A protein that grips single-stranded DNA poses a chemical problem for a binder: its surface mixes charged, polar and aromatic side chains, each calling for a different partner. The target here is the single-stranded DNA-binding protein of Faecalibacillus intestinalis, and the site lies mostly on its strands. The binder is a helical miniprotein of 67 residues. All structures and binding effects below are computed, and none is measured.

Target: MLNKAFFLGRLTKDPELTKTEKGASRTRFNIAVQKDYVQDGESVDYIPIVCWNRLAESVNLYCYKGRMVQVEAHIQTRSYNDSQGQRKFVMDIIADKVTFLGSGKKDDSSMEENTTNLDVNENSYEIKEDDINF

Starting binder: GPPSREEFMRMAEEEAAELVRAGRLSPEGAREALDIMREFAEQGEAESEEDQQSLMSYLYYMARQNA

Computed backbone of the complex, before any changes:
């Protein structure tokens, strides 16, 4: 059964890493994904992503507000009744792979094992912090 | 408001049991996952609905790794 989602966008904030003593790591981040066209003044969709363990640590190490990434994820839905009897529907977007994008400054060869579809150096780019006017 | 910590962990146990019944997670994998989720909760990482939602996703992550 196929359950895959792909997103290309920029982090809206620095990622949030949390660890336990037993060595589990969680990183959460949102990405802004540009719409095909502007509707009602909105130009982006905000996609919440959760990463676990090795991927969580890599995202926390290499990502920052404004960094362009491609996310390969799977989606899990669930339902429950809350304490007031209301049915709640939840959709989790769980990252399987994150590809860090950049242009001209980093060789993409050092990330080939972690980024199965990014080996073209001239077409890659990195968004630097000074490009995100803060 | 969001479920209490105890209520959240009961929900996590129920979801883990569903995953085991569906063959998506071994009983041992479920115990390991719940132990990790409990550890996050004890660190104060299960207070908001967003925190609880992200923690619940650990079960699905483990199911994908251990199924």
């Amino acid at each position: 059964m196929l359950n895959k989602a792909f997103f290309l966008g920029r982090l809206t904030k620095d990622p949030e890493l949390t660890k336990t003593e037993k060595g589990a790591s969680r990183t959460r981040f949102n990405i802004a994904v540009q719409k095909d066209y502007v509707q009602d003044g909105e130009s982006v969709d905000y996609i919440p992503i959760v990463c676990w363990n090795r991927l969580a640590e890599s995202v926390n190490l290499y990502c920052y507000k404004g960094r362009m990434v491609q996310v390969e994820a799977h989606i899990q839905t669930r339902s429950y009744n809350d304490s007031q009897g209301q049915r709640k529907f939840v959709m989790d977007i769980i990252a399987d792979k994150v590809t860090f994008l950049g242009s001209g400054k980093k060789d993409d060869s050092s990330m080939e094992e972690n980024t199965t579809n990014l080996d073209v150096n001239e077409n890659s780019y990195e968004i630097k912090e000074d490009d995100i006017n803060f | 408001g969001p479920p209490s910590r105890e209520e959240f962990m009961r929900m996590a146990e129920e979801e883990a049991a569903e995953l085991v019944r569906a063959g998506r997670l071994s009983p041992e994998g479920a115990r390991e996952a719940l132990d990790i989720m409990r550890e996050f909760a004890e660190q104060g990482e299960a207070e908001s609905e967003e925190d609880q939602q992200s923690l619940m996703s650990y079960l699905y992550y483990m199911a994908r790794q251990n199924a």

Substitutions are always in the binder, and target residues are identified as such. Each variant is built on the current lead, initially the starting binder, and its substitutions are kept only if it scores above that lead.

## Variant 1

Q: What does Y61H, in helix 3, do?

A: Predicted binding is reduced. Tyrosine lies against target W52 and N53 and hydrogen-bonds to N53. Histidine keeps only W52, suggesting that the shorter ring cannot span both.

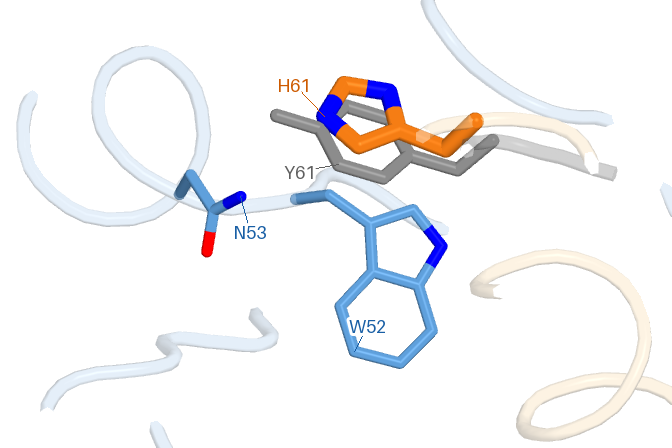
Y61H beside target W52 and N53, with the old side chain gray, the new one orange and target residues blue. Dashes in these pictures mark polar contacts in a single prediction; only those that persist from model to model count as bonds in the text.

## Variant 2

Q: How does D51R+Y60K, both in helix 3, fare?

A: It scores far below the current lead, with no reliable binding mode. D51 had formed a salt bridge with target R28, while Y60 covered target Q76, R78 and I94. Both new positive charges would face arginines, so either could be responsible.

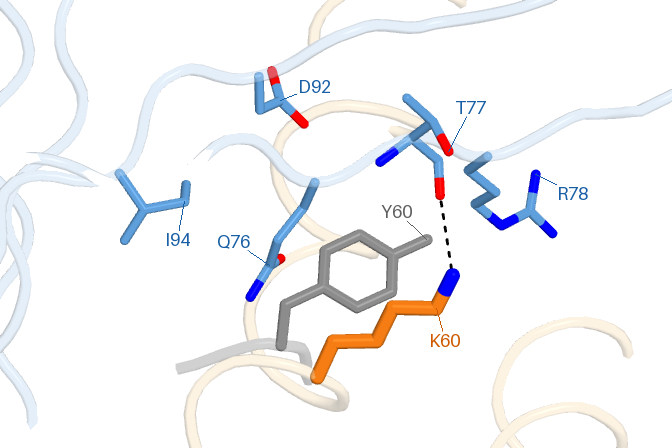
Y60K near target Q76, R78 and I94.

## Variant 3

Q: What follows from S57A in helix 3?

A: The calculation disfavors it. Serine hydrogen-bonds to target W52 and touches target D92 and I94. Alanine keeps D92 and gains a backbone hydrogen bond to target Q76, but loses the others. The hydroxyl probably helps seat the helix.

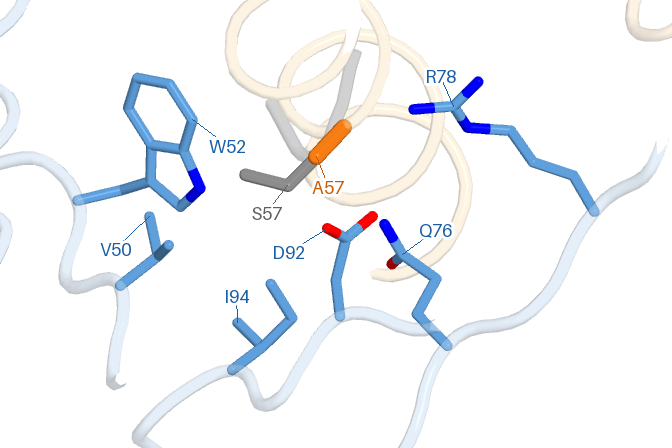
S57A among target W52, Q76, D92 and I94.

## Variant 4

Q: How does D35Y+R64H compare with the current lead?

A: It scores below. Y35, in helix 2, settles against target K22, which aspartate only grazed. In helix 3, H64 still touches target H74 but lacks arginine's salt bridge to target D96. That loss is a plausible cost, though it is not tested alone.

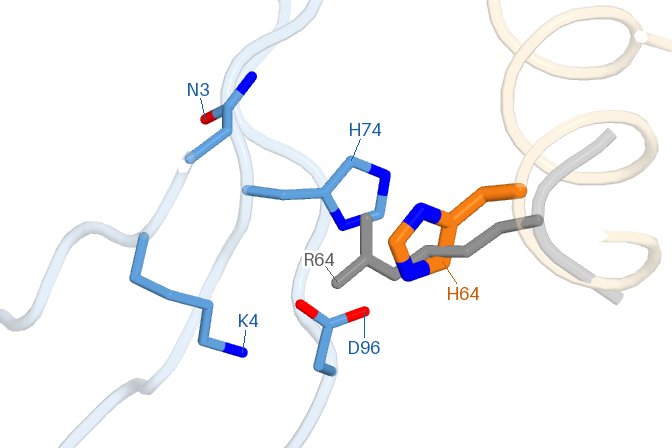
R64H near target K4, H74 and D96.

## Variant 5

Q: What is the effect of Q43R+Y60A?

A: Predicted binding is sharply reduced. At the end of helix 2, Q43 hydrogen-bonds to the backbone of target K19, whereas arginine finds no lasting partner. A60 retains target Q76 but no longer reaches R78 or I94. Both losses may contribute.

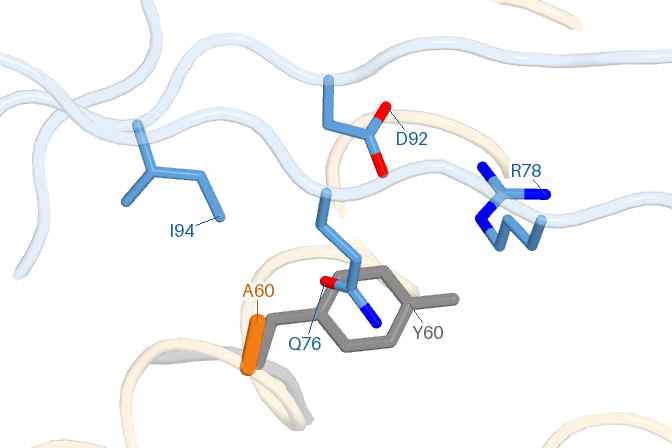
Y60A with target Q76, R78 and I94.

## Variant 6

Q: What happens with E7Q+Q53Y?

A: The pair is strongly disfavored, and the model cannot place the binder with confidence. E7, in helix 1, only brushes target S83. Q53, in helix 3, hydrogen-bonds to target D92 and the M91 backbone, so a rigid ring there is the likelier problem.

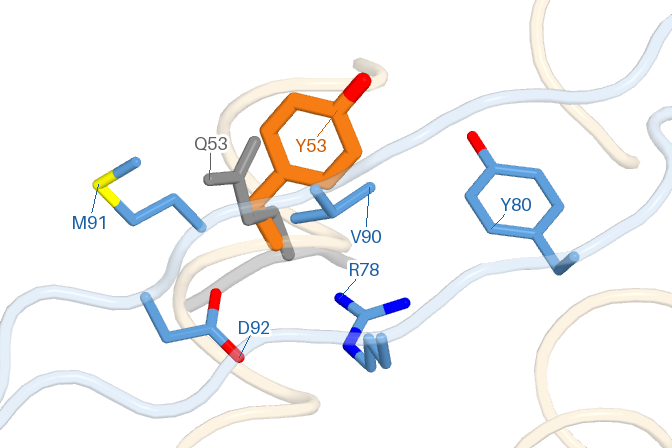
Q53Y near target V90, M91 and D92.

## Variant 7

Q: Where does E15G+F40R+Y60W stand?

A: It scores far below the current lead, without a dependable pose. F40, in helix 2, had nestled among target T18, T20, A24, R26 and W52, where arginine would meet a like charge. Tryptophan may also crowd position 60, and glycine may loosen helix 1.

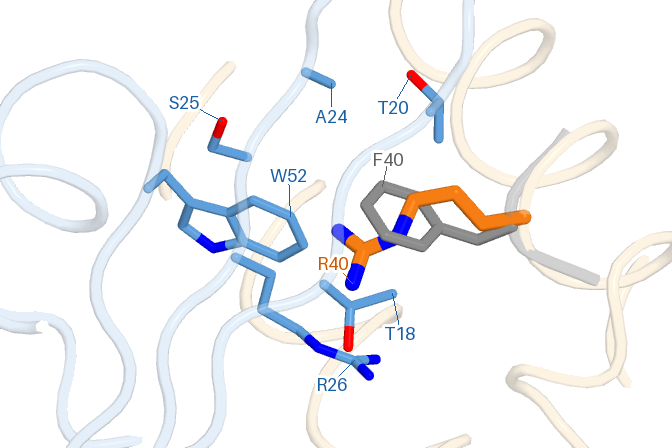
F40R, overlaid on the earlier design's pose, amid target T18, T20, R26 and W52.

## Variant 8

Q: What does S57T do?

A: Predicted binding is improved. Threonine preserves serine's hydrogen bond to target W52 and its contacts with D92 and I94, and also reaches target V50. The added methyl group apparently fills a small hydrophobic gap. This becomes the current lead.

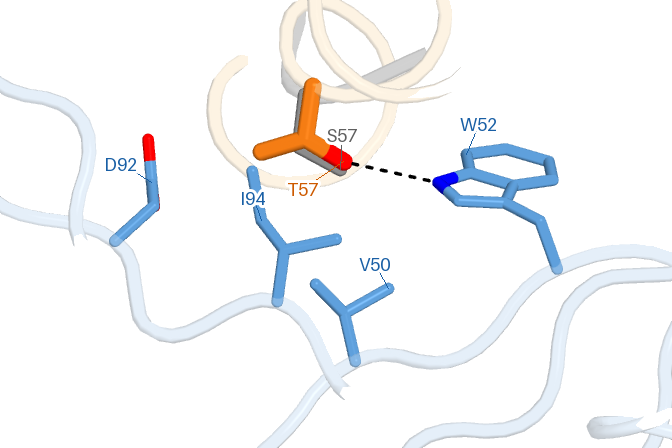
S57T among target V50, W52, D92 and I94.

## Variant 9

Q: How does T57R fare?

A: The calculation strongly disfavors it and finds no convincing complex. Although target D92 offers an opposite charge, the space beside target V50, W52 and I94 is probably too tight for arginine.

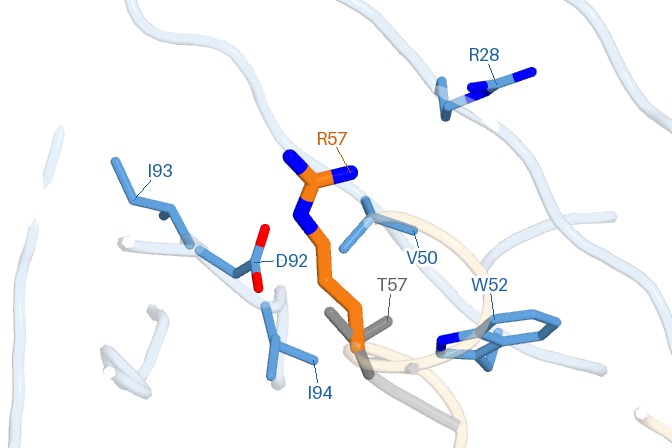
T57R, overlaid on the earlier design's pose, near target V50, W52, D92 and I94.

## Variant 10

Q: What comes of D51N?

A: Predicted binding is reduced. The salt bridge to target R28 becomes a neutral hydrogen bond. Because the two side chains are nearly the same shape, the negative charge appears to be what matters.

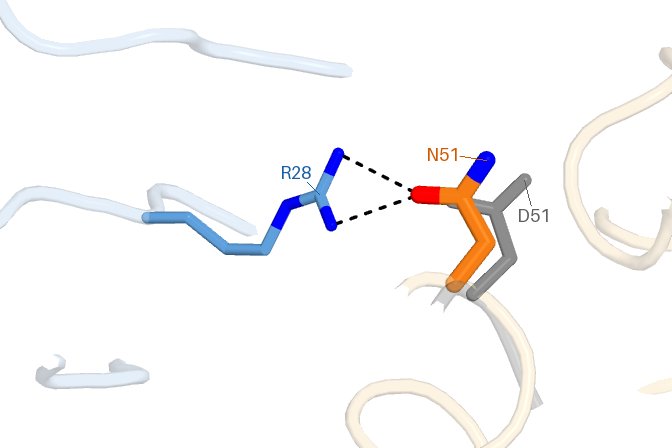
D51N beside target R28.

## Variant 11

Q: How does E39N+E50Y compare?

A: Predicted binding is essentially unchanged, so the current lead stays. In helix 2, N39 avoids glutamate's like charge with target E21 and hydrogen-bonds to target T20, but gives up the bond to the K22 backbone. Y50, in helix 3, leans on target R28, while binder T57 loses target V50. Gains and losses may cancel.

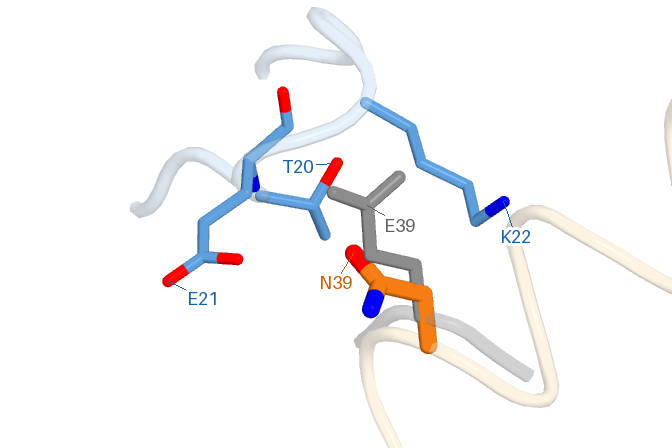
E39N beside target T20, E21 and K22.

## Variant 12

Q: What is the result of R24Q+I36H?

A: It scores far below the current lead. Loop residue 24 loses a faint contact with target Q76. In helix 2, H36 keeps isoleucine's partners, target K22 and A24, and adds a hydrogen bond to target T20, but binder E39 loses hold of K22. These shifts do not readily explain so large a drop.

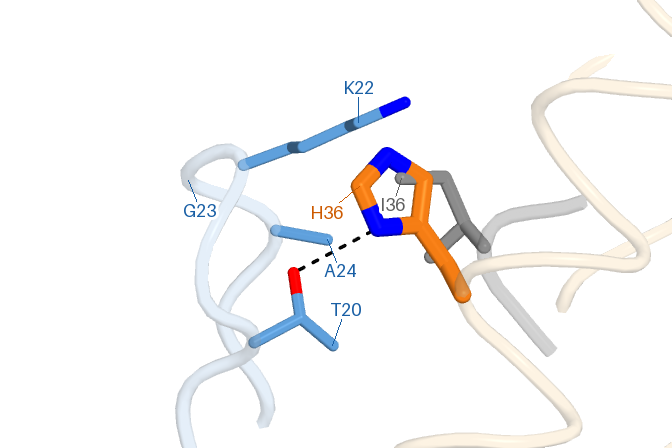
I36H near target T20, K22 and A24.

## Variant 13

Q: What happens with Q43R+S54Y+Y58M?

A: The combination is heavily disfavored, and its placement is uncertain. In helix 3, S54 had hydrogen-bonded to target R26 and R28, where tyrosine may not fit. Y58 had rested on target W52, and Q43 had held the target backbone. Blame cannot be divided.

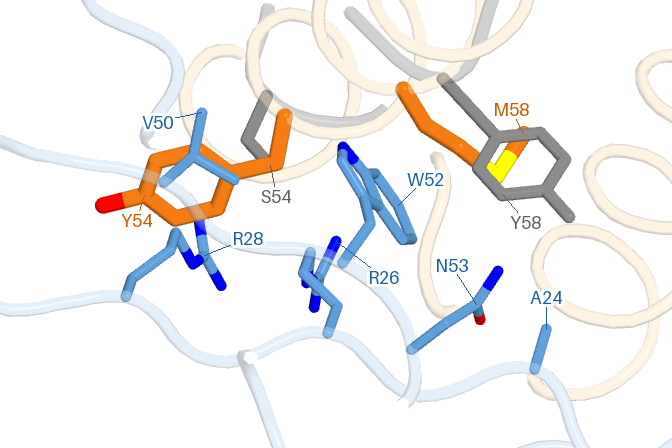
S54Y and Y58M, overlaid on the earlier design's pose, near target R26, R28 and W52.

## Variant 14

Q: How does D35Y+E39D+E49D fare?

A: Predicted binding is reduced. Y35 meets target K22 and D39 forms a salt bridge with it, but D39 loses the backbone of target E21. D49, in helix 3, no longer skims target Y80. Binder T57 and Y60 also lose target V50 and I94, respectively, which may outweigh the new bridge.

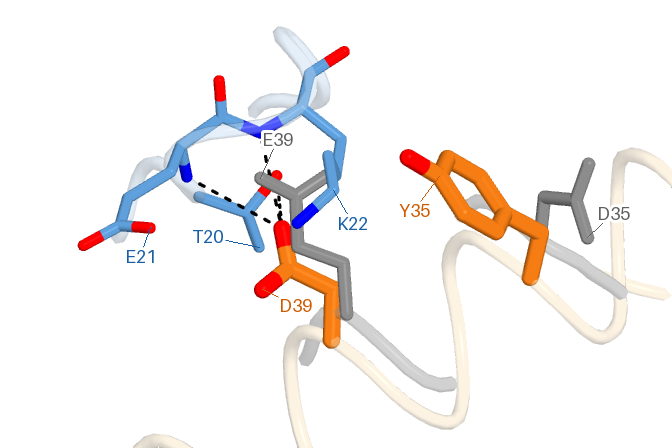
E39D and D35Y beside target T20, E21 and K22.

## Variant 15

Q: What does P3F+G29A+Q53R do?

A: It scores above the current lead, and all three substitutions are kept. F3, in the N-terminal loop, makes new contacts with target Y80, D82 and S83. R53 retains target V90 and the M91 backbone while turning the hydrogen bond with D92 into a salt bridge. A29 has no target partner but may steady helix 2. Their separate contributions are unknown.

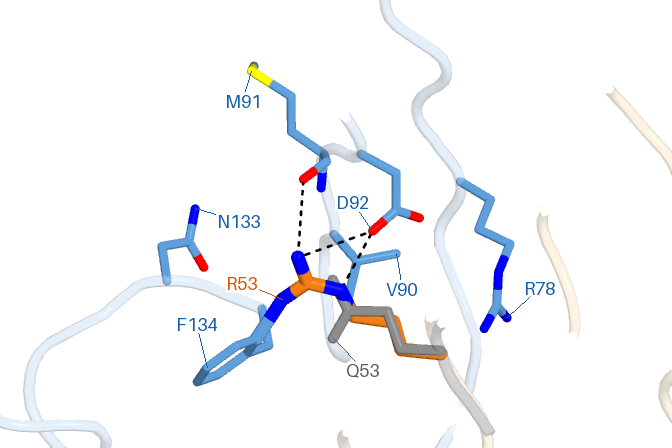
Q53R near target R78, V90, M91 and D92.

## Variant 16

Q: What follows from F40Y+R53K+L55K?

A: Predicted binding is greatly reduced, and no trustworthy pose emerges. Tyrosine adds a hydroxyl to the snug site of F40, K53 may not bridge target M91 and D92 as arginine does, and K55 brings positive charge near target R26. Any could be the cause.

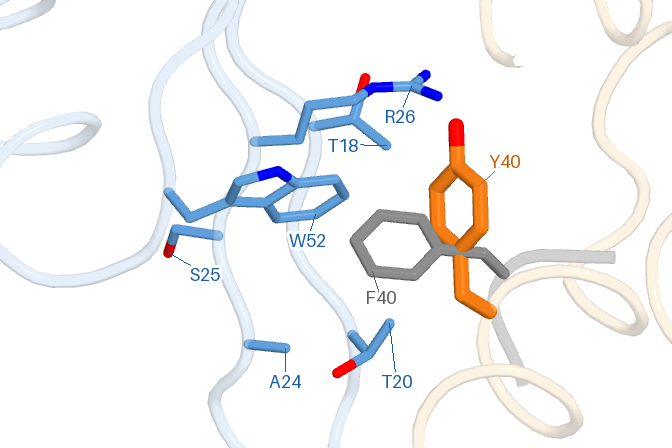
F40Y, overlaid on the earlier design's pose, amid target T18, T20, R26 and W52.

## Variant 17

Q: What is the effect of Y58R?

A: It scores far below the current lead, with the binding mode unresolved. Tyrosine's ring had rested against target W52. Arginine can pair with tryptophan in principle, but this spot seems to suit the neutral ring better.

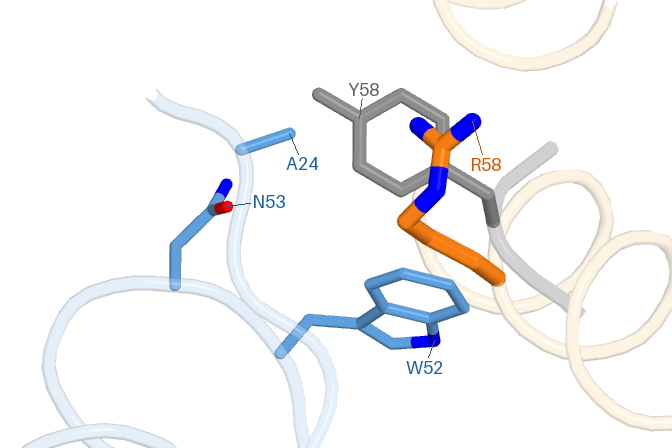
Y58R, overlaid on the earlier design's pose, near target W52 and N53.

## Variant 18

Q: How does D35N+E50R compare?

A: The calculation favors it, and both substitutions join the current lead. R50 forms a salt bridge with target E16 and lies along target R28 despite their like charges. N35 gives up a marginal contact with target K22. The bridge is the likelier source of the gain, though it is not isolated.

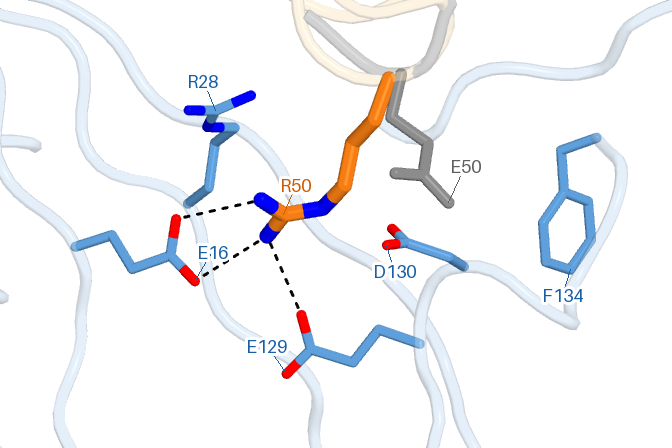
E50R near target E16 and R28.

## Variant 19

Q: What comes of P2G+I36E+Y58W?

A: It is strongly disfavored, and the binder cannot be reliably positioned. P2, in the N-terminal loop, had only slight contact with target S83. E36 puts a charge where isoleucine met target K22 and A24, and W58 may crowd target W52. Either seems a likelier cause than the glycine.

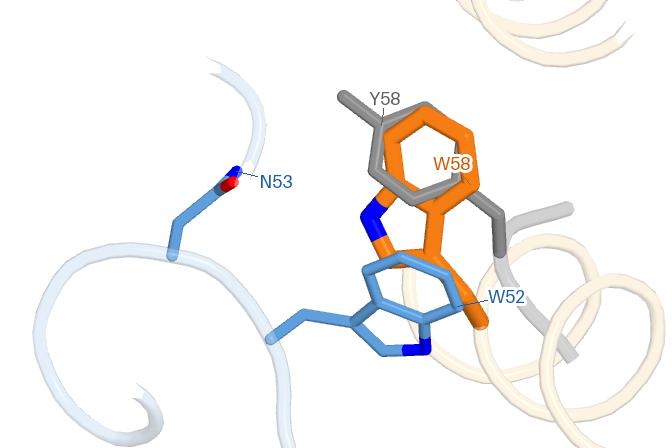
Y58W, overlaid on the earlier design's pose, beside target W52 and N53.

## What the target wants

The best design is variant 18, carrying P3F+G29A+D35N+E50R+Q53R+S57T. It scores far above the starting binder, and its interface is predicted with confidence.

Final binder: GPFSREEFMRMAEEEAAELVRAGRLSPEAAREALNIMREFAEQGEAESERDQRSLMTYLYYMARQNA

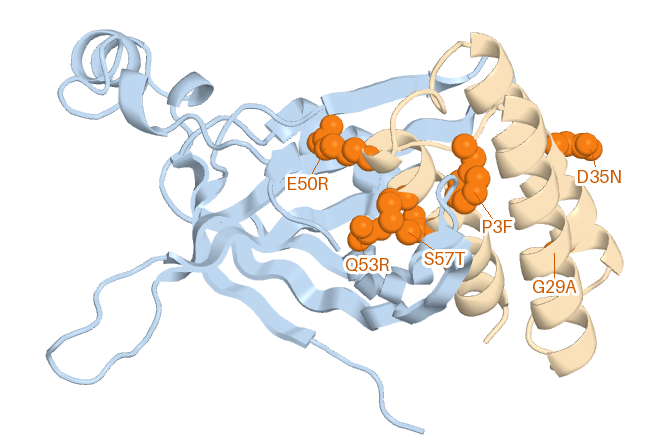
The final complex, with the target pale blue, the binder pale orange and side chains that differ from the start as orange spheres.

The predictions favor an interface carried by helix 3 and supported by helix 2. Target W52 is its hub, surrounded by binder F40, Y58 and Y61 and hydrogen-bonded to T57. Single substitutions support tyrosine at 58 and 61, and a small hydroxyl-bearing side chain at 57, preferably threonine.

Around this core, the calculations favor matched charges: binder D51 with target R28, R50 with target E16, R53 with target D92, and R64 with target D96. Only the charge at 51 is tested alone. Combined substitutions also suggest keeping hydrophobic I36 and F40, polar Q43, small S54 and aromatic Y60, with F3 reaching target Y80.

The changes to avoid, on these predictions, are arginine at 57 or 58, a neutral residue at 51, histidine at 61 and, less certainly, bulky rings at 53 or 54. A new contact is not enough if established ones are lost in making it.